The target is the bacterial small ribosomal subunit protein uS15. Its binding site is almost entirely helical, with hydrophobic side chains lying among acidic residues and arginines.

Target sequence: MLTKRKKQNEIQKGQRHDTDTGSPEVQVAVLTRRIEELSAHLDKNRKDKHSRRGLLGLVADRRKHLKYLETTNKRQYSTLIKKLGLKK

Starting binder, a nanobody (VHH): EVQLQASGGGLVQAGGSLRLSCAASGRTYDIFLIAWFRQAPGKEREFVTAIRIISGRTSYTDSVKGRFTISRDNAKNTVYLEMNSLKPEDTAVYYCATTDPENPIISRRPDEYAYWGQGTQVTVSS

A model of the two together, with the target as the first chain:
Amino acid sequence: MLTKRKKQNEIQKGQRHDTDTGSPEVQVAVLTRRIEELSAHLDKNRKDKHSRRGLLGLVADRRKHLKYLETTNKRQYSTLIKKLGLKK
Amino acid sequence: EVQLQASGGGLVQAGGSLRLSCAASGRTYDIFLIAWFRQAPGKEREFVTAIRIISGRTSYTDSVKGRFTISRDNAKNTVYLEMNSLKPEDTAVYYCATTDPENPIISRRPDEYAYWGQGTQVTVSS
Repeated sequence: MLTKRKKQNEIQKGQRHDTDTGSPEVQVAVLTRRIEELSAHLDKNRKDKHSRRGLLGLVADRRKHLKYLETTNKRQYSTLIKKLGLKK
Repeated sequence: EVQLQASGGGLVQAGGSLRLSCAASGRTYDIFLIAWFRQAPGKEREFVTAIRIISGRTSYTDSVKGRFTISRDNAKNTVYLEMNSLKPEDTAVYYCATTDPENPIISRRPDEYAYWGQGTQVTVSS
């Protein structure tokens, strides 16, 4: 599970400016990183139910933001999903 | 929906090499990992190897370590399995699979994988 400090650092990596903390693009970037880190932890710690519950929430949140972007800005959505495929 | 397509199987002599491919299409942003399983005649599907797509971290079953290498091509949405020093006991139908995006955790259990490619036959003659 990412600490509160690490969560804030991930938000800032996706920001274009300080007020950009809620944009779907920023939220998806942060969530994708957190899902990967938590999933990698769970690969080795399968019985950590707290982390597994957290992972489920992260995946749901990411899907919510992707749906929102798809309906409100298809151009940005298309660019973002290409970045999220098998690429880094 | 996620679609996987495995290919590259064939007949090869013991000691030989073969490269399998697993091409992903559809909602590829929901793919966090790809695993290879194999099923020999009369046996259950068994885990072979897996790769995490973003980090590149890999996992291998013991019997293939040092002989098999899993990798990804970051431009083609494709995962590869290079099989070297092949043995007759590697003969099987090989499948690639990924989990439901709600549970993107590498598992050795086939029943934890939601999306499967068609199998590709690998036959290693002595």

All structures and binding outcomes described here come from computation, and none has been measured. Residues are numbered sequentially along each chain, not by an antibody scheme.

In the starting model, the binder's CDR1 loop lies against target Ile35, Arg62 and Leu66, CDR2 meets Glu36 and Asp43, and CDR3 spans Leu42, Asp43, Arg46, Leu55 and Leu56. Each mutant is made from and compared with the reference, the best design so far, which is initially the starting nanobody.

The first mutant combines Phe32Leu, Asn103Lys and Glu112Gly. Binder Phe32 rests on target Ile35 and Arg62, Asn103 hydrogen-bonds to target Arg52, and Glu112 forms a salt bridge with target Arg46. Predicted affinity decreases. Leu32 only grazes Ile35, and the other new residues make no lasting contact, so any of these losses could be responsible.

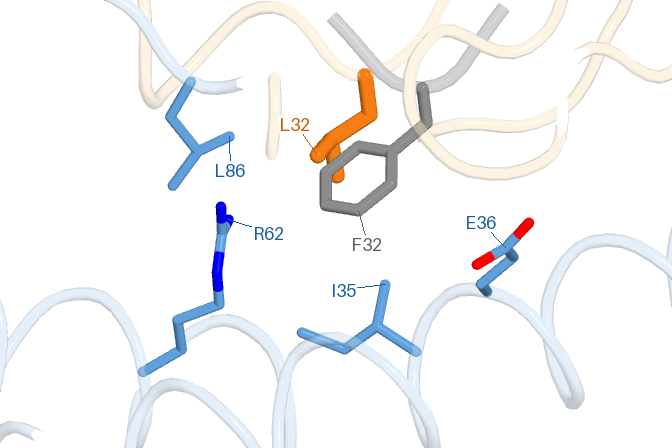
Phe32Leu near target Ile35 and Arg62, with the old side chain in gray, the new one in orange and target residues in blue. Each close-up shows one of several predicted models, with close polar atoms joined by dashes; the text goes by what most predictions agree on, which may be fewer bonds.

Tyr29Leu and Pro104Val alter CDR1 and CDR3. Tyr29 touches target Leu66 and makes a backbone hydrogen bond to Arg62, while Pro104 touches target Leu55 and makes one to Ser39. This mutant ranks worse. Leu29 meets target Ile81 and Val104 stays on Leu55, but both backbone bonds disappear, as does the salt bridge to target Arg46, suggesting that the loops sit differently.

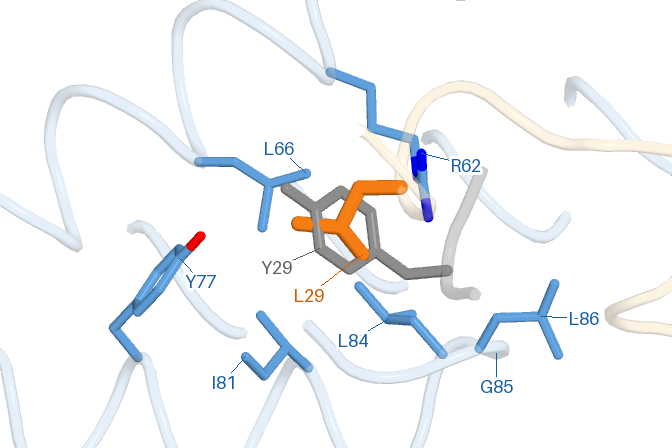
Tyr29Leu with target Arg62, Leu66 and Ile81.

Ile53Thr and Ser55Asp in CDR2 are joined by Ile106Val in CDR3. Ile53 contacts target Leu86, Ser55 hydrogen-bonds to target Glu36, and Ile106 lies against target Asp43 while its backbone bonds to Asp43 and Arg46. Predicted affinity is much lower. Thr53 keeps its contact, but Asp55 puts a negative charge beside Glu36, and Val106 retains only the bond to Asp43. Repulsion and a looser CDR3 may both contribute.

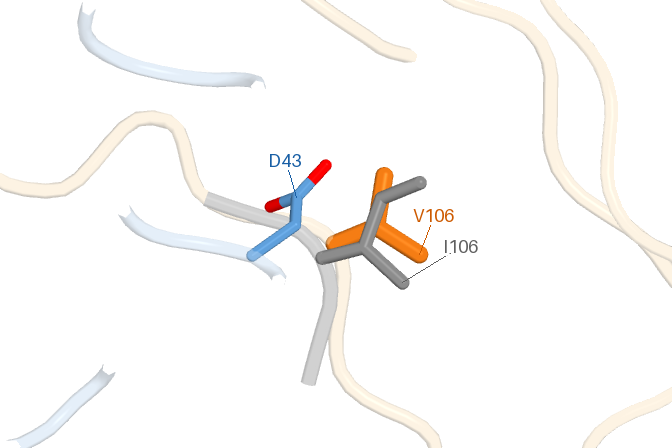
Ile106Val beside target Asp43.

Arg52Asn, alone, replaces a CDR2 arginine that lies against target Glu36 and Ser39 and forms salt bridges with Glu36 and Asp43. Predicted affinity decreases sharply. The mutant cannot be placed reliably on the target, so its contacts are unknown. A short, neutral amide probably cannot replace a long, positive side chain at this acidic patch.

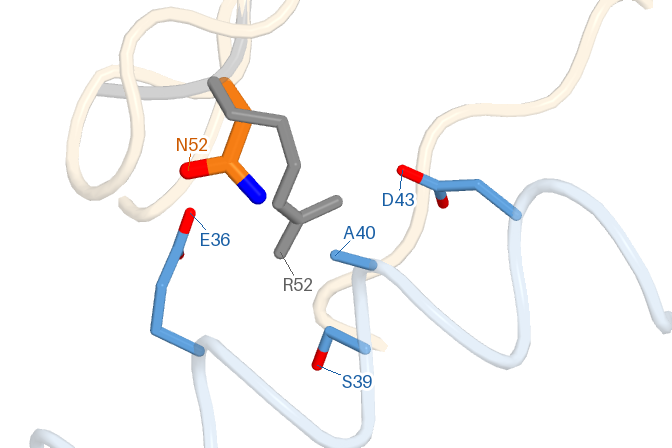
Arg52Asn overlaid on the reference pose, with target Glu36, Ser39 and Asp43.

Glu102Ala trims a CDR3 glutamate that contacts target Leu56 and pairs with Arg63. Predicted affinity increases, and this mutant becomes the reference. Ala102 only brushes target Leu56 and Val59. The contacts do not explain the gain, though holding a carboxylate against a hydrophobic surface may have cost more than the salt bridge returned.

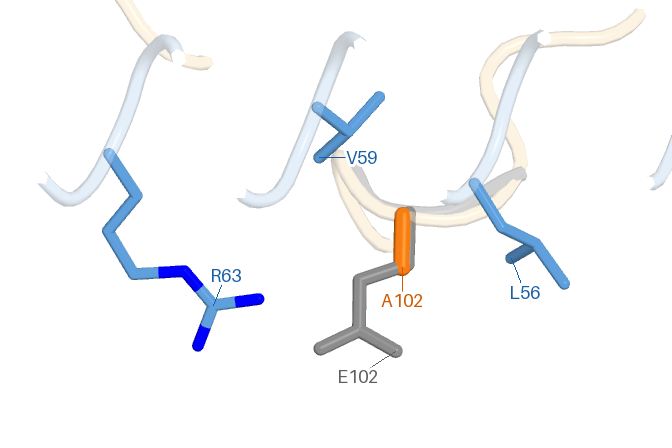
Glu102Ala with target Leu56, Val59 and Arg63.

Tyr29Arg is paired with Ile106Asn. In the new reference, Tyr29 sits against target Leu66, Ile81 and Leu84 and hydrogen-bonds to Tyr77 as well as Arg62; Ile106 still holds target Asp43 and Arg46. The pair ranks far worse. Arg29 makes only glancing contacts, including with target Arg62, Lys87 and Lys88, and Asn106 keeps just the backbone bond to Asp43. These basic surroundings may disfavor arginine, although its effect is not isolated.

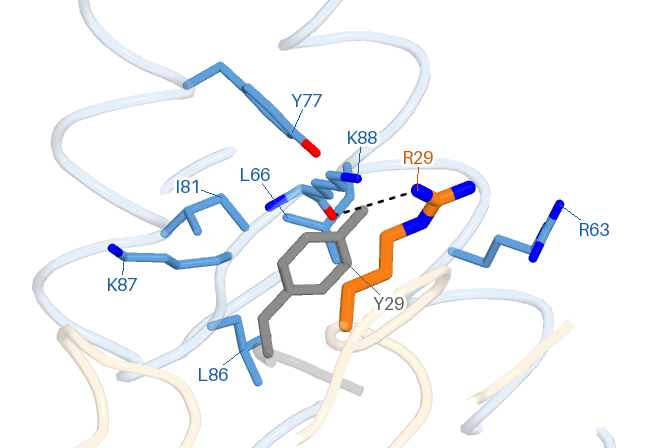
Tyr29Arg with target Leu66, Tyr77, Ile81, Lys87 and Lys88.

Thr28Tyr enlarges a CDR1 residue that touches target Leu86 and hydrogen-bonds to its backbone. Predicted affinity is essentially unchanged, and the reference stays. Tyr28 lies against target Ile81 and Gly85 instead, apparently an even exchange.

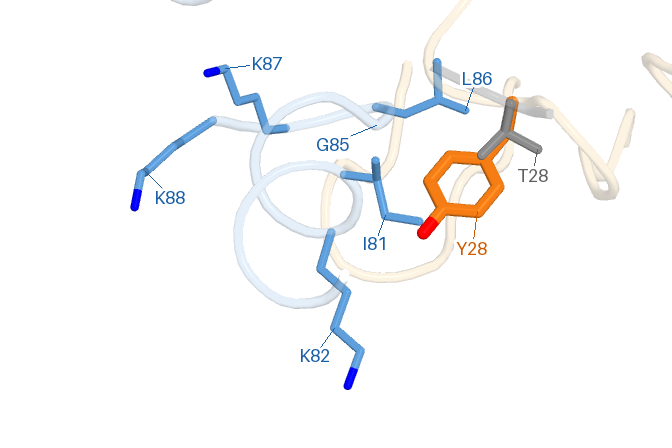
Thr28Tyr with target Ile81, Gly85 and Leu86.

Ile106Leu changes only the branching of the side chain that rests on target Asp43. Predicted affinity is lower. The backbone bonds to target Asp43 and Arg46 survive, but the packing against Asp43 is lost, as it is with valine and asparagine. Contacts also shift in CDR1, where Tyr29 releases target Tyr77 and Leu84. The shape of isoleucine seems to help seat the binder.

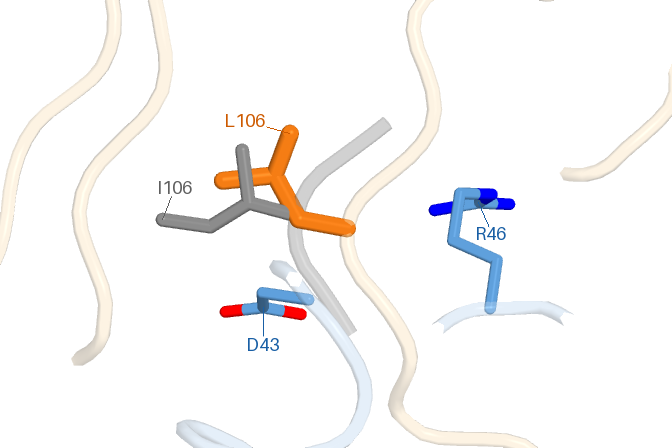
Ile106Leu with target Asp43 and Arg46.

Gly26Ala in CDR1 and Ser107Thr in CDR3 each add a methyl group, at residues that lightly touch target Lys88 and Arg46, respectively. The mutant ranks much lower. Ala26 has no stable contact, Thr107 still skims Arg46, and binder Tyr29 loses its hydrogen bond to target Tyr77. The modest contact changes hardly account for so large a drop; altered loop conformation is one possibility.

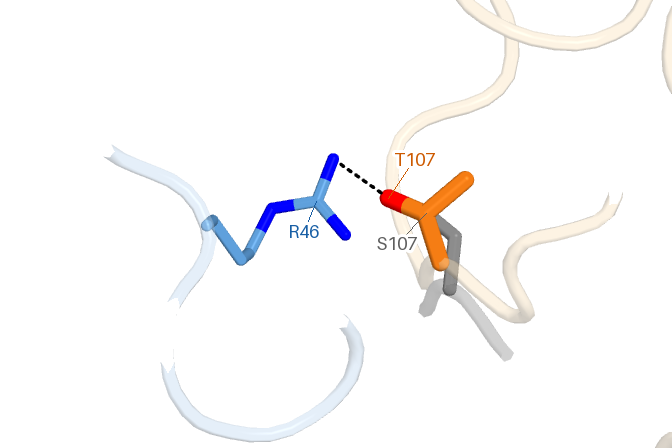
Ser107Thr beside target Arg46.

Tyr29Ser and Arg52Gly remove the ring that lies on target Leu66, Ile81 and Leu84 and the charge that pairs with Glu36 and Asp43. Predicted affinity decreases. Ser29 keeps only the backbone bond to target Arg62, and Gly52 has no steady partner. Binder Arg57 comes to rest on target Ser39 and Ala40, which might explain why the drop is smaller than with Arg52Asn.

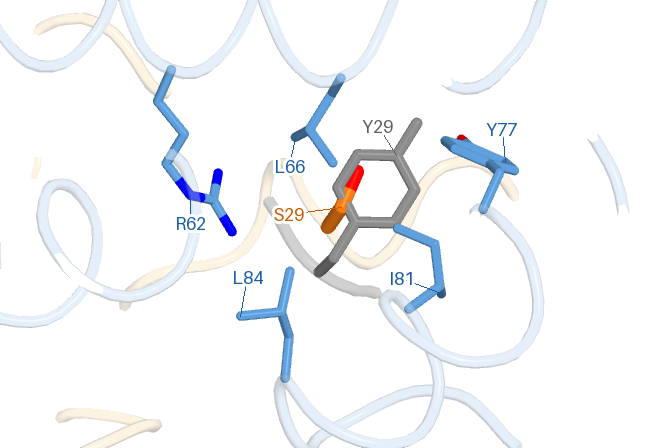
Tyr29Ser with target Arg62, Leu66, Tyr77, Ile81 and Leu84.

Asp30Leu and Asn103Trp replace a CDR1 residue salt-bridged to target Arg62 and a CDR3 residue hydrogen-bonded to target Arg52. This mutant ranks higher, and both mutations are carried forward. Leu30 has no persistent contact, whereas Trp103 spreads over target Arg52, Leu55 and Leu56. Covering those leucines with an indole ring is a plausible source of the gain, but neither mutation is tested alone.

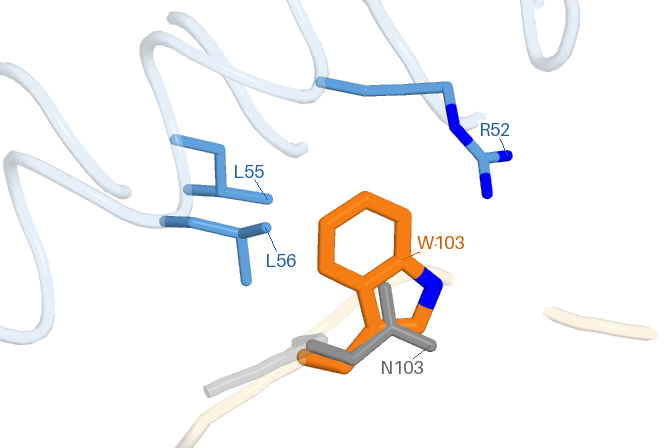
Asn103Trp with target Arg52, Leu55 and Leu56.

Ile54His, Ala102Phe and Ile105Tyr bring rings into CDR2 and CDR3. Ile54 contacts target Glu36, Ala102 sits loosely by target Leu56 and Val59, and Ile105 fits against target Leu42, Asp43 and Leu55. A large decrease in predicted affinity follows, and no dependable pose emerges. Crowding is possible, but it cannot be traced to a particular ring.

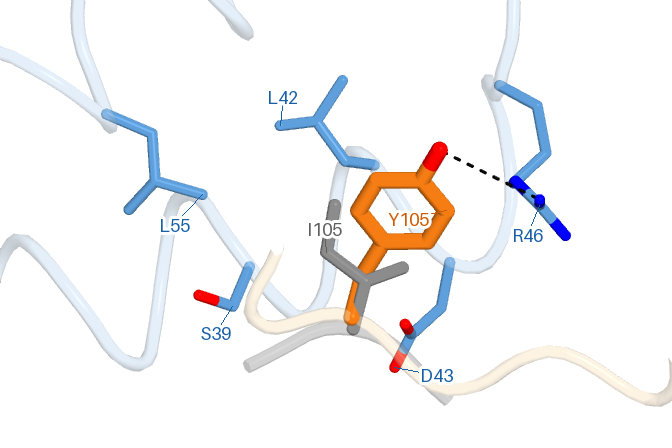
Ile105Tyr with target Leu42, Asp43 and Leu55.

Tyr29Arg is next combined with Pro101Gln. Tyr29 occupies its site around target Tyr77 and Ile81, and Pro101 in CDR3 just reaches target Val59. Predicted affinity is far lower, and the binding geometry is uncertain. This again fits a poor tolerance for positive charge at position 29, though losing proline may also loosen CDR3.

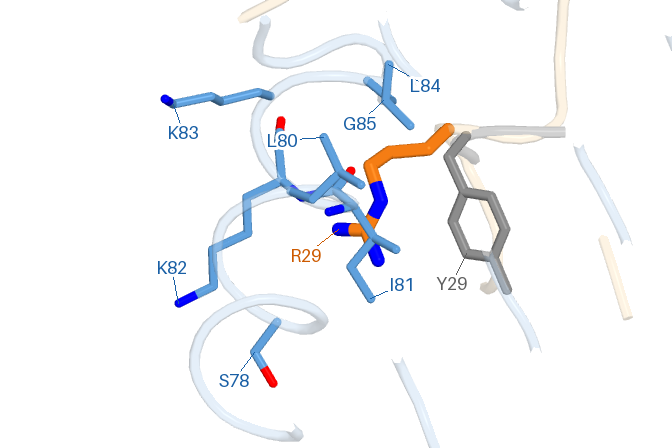
Tyr29Arg overlaid on the reference pose, with target Ile81, Leu84 and Gly85.

Thr28Asn and Arg52Gln change a residue now only grazing target Gly85 and Leu86, and the arginine paired with target Glu36 and Asp43. The mutant ranks far worse and yields no trustworthy contacts. Given the result for Arg52Asn alone, loss of the arginine is the likelier cause.

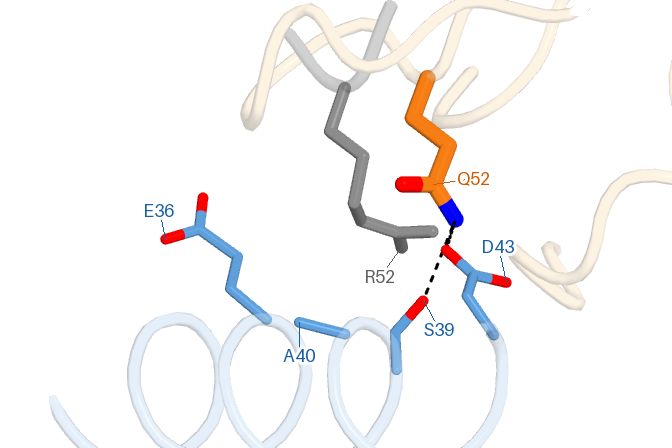
Arg52Gln with target Glu36, Ser39, Ala40 and Asp43.

Tyr29Glu, Ile54Tyr and Ile105Leu place a mutation in each CDR. Tyr29 bonds to target Arg62 and Tyr77 amid Leu66, Ile81 and Leu84; Ile54 touches target Glu36; and Ile105 contacts target Leu42, Asp43 and Leu55. Predicted affinity is higher, and the reference takes on all three. Glu29 preserves both hydrogen bonds and the Ile81 contact. Tyr54 extends across target Thr32, Glu36 and Leu84 and hydrogen-bonds to Arg62, while Leu105 meets target Ser39, Leu42 and Leu55. Binder Arg27 gains a salt bridge to target Glu70 as binder Arg52 loses its bridge to Asp43. The wider reach of Tyr54 may help, but the contributions cannot be separated.

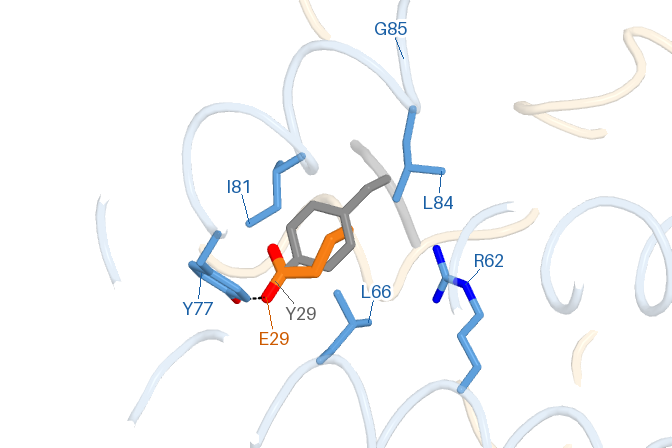
Tyr29Glu with target Arg62, Tyr77 and Ile81.

Phe32Tyr, Thr99Ala and Trp103Glu are made together. Phe32 lies on target Ile35 and Arg62, Thr99 in CDR3 has no regular contact, and Trp103 now rests on target Leu56. Predicted affinity decreases greatly, and the complex cannot be modelled with confidence. A buried hydroxyl at position 32 or lost support for CDR3 could contribute, but no contacts are available to decide.

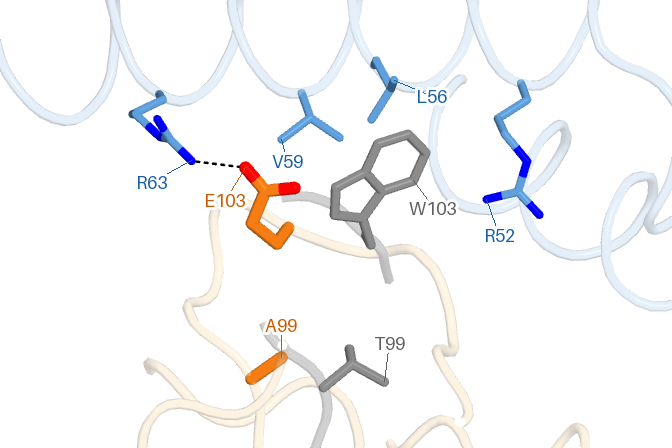
Trp103Glu and Thr99Ala with target Arg52, Leu56, Val59 and Arg63.

Phe32Trp enlarges the ring lying on target Ile35 and Arg62. The mutant ranks about level with the reference and is not adopted. Trp32 keeps both contacts and adds target Val59, suggesting that the site has room for a larger aromatic but gains little from it.

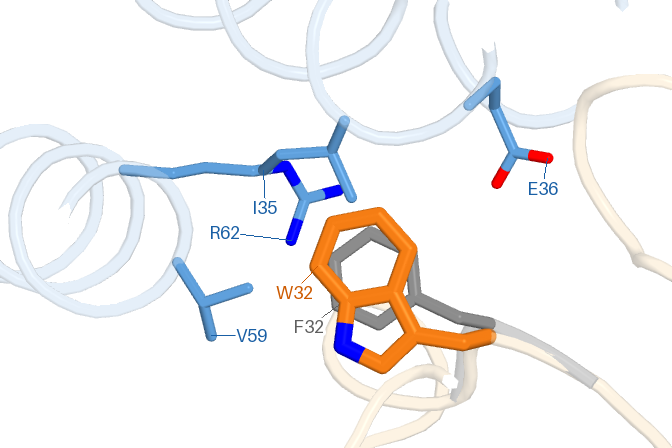
Phe32Trp with target Ile35, Val59 and Arg62.

Trp103Glu and Arg108Lys change the ring on target Leu56 and a CDR3 residue with no consistent target contact. Predicted affinity stays about the same, and the reference is retained. Glu103 forms a salt bridge with target Arg52, perhaps offsetting the lost packing, and Lys108 remains unengaged. Trp103Glu alone is therefore unlikely to explain the large drop seen alongside Phe32Tyr and Thr99Ala.

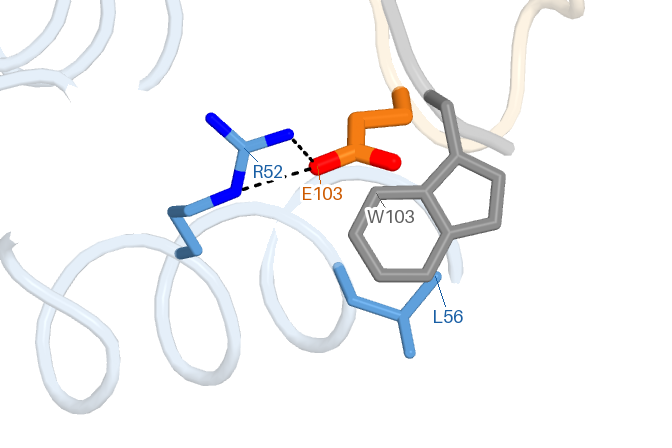
Trp103Glu with target Arg52 and Leu56.

The best design overall carries Tyr29Glu, Asp30Leu, Ile54Tyr, Glu102Ala, Asn103Trp and Ile105Leu. It ranks far better than the starting nanobody, and its interface is predicted with confidence.

Final sequence: EVQLQASGGGLVQAGGSLRLSCAASGRTELIFLIAWFRQAPGKEREFVTAIRIYSGRTSYTDSVKGRFTISRDNAKNTVYLEMNSLKPEDTAVYYCATTDPAWPLISRRPDEYAYWGQGTQVTVSS

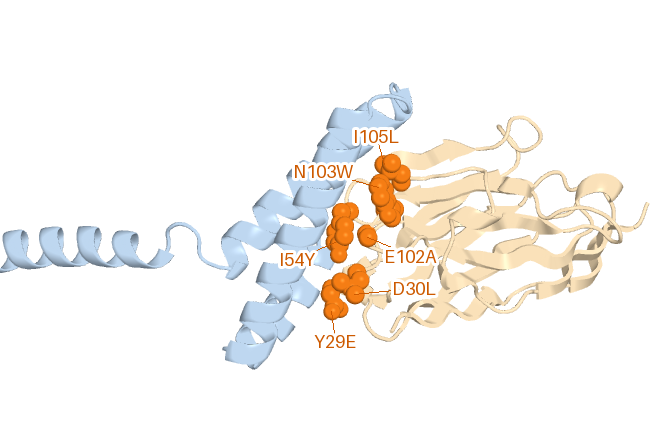
The final complex, with the target in pale blue, the binder in pale orange and side chains that differ from the start as orange spheres.

The predictions favor a binder that matches the charges of uS15 while covering its hydrophobic helix surfaces. In CDR2, they favor Arg52 and a neutral hydrogen-bonding Ser55 against target Glu36, with Tyr54 reaching target Thr32, Arg62 and Leu84. In CDR1, phenylalanine or tryptophan at position 32 covers target Ile35 and Arg62, tyrosine or glutamate at position 29 hydrogen-bonds to target Tyr77, and Arg27 pairs with target Glu70.

In CDR3, the favored pattern is a small alanine at position 102, Pro104 on target Leu55, an aliphatic residue at 105 against target Leu42 and Leu55, and Ile106 with its backbone bonded to target Arg46. Position 103 accepts either tryptophan on target Leu56 or glutamate paired with target Arg52.

The clearest changes to avoid are replacing binder Arg52 or Ile106, since a single mutation at either lowers predicted affinity. Combined mutants argue, less directly, against arginine at 29, aspartate at 55, leucine at 32, bulky rings at 102 and 105, and replacing the loop residues Gly26, Pro101 and Pro104.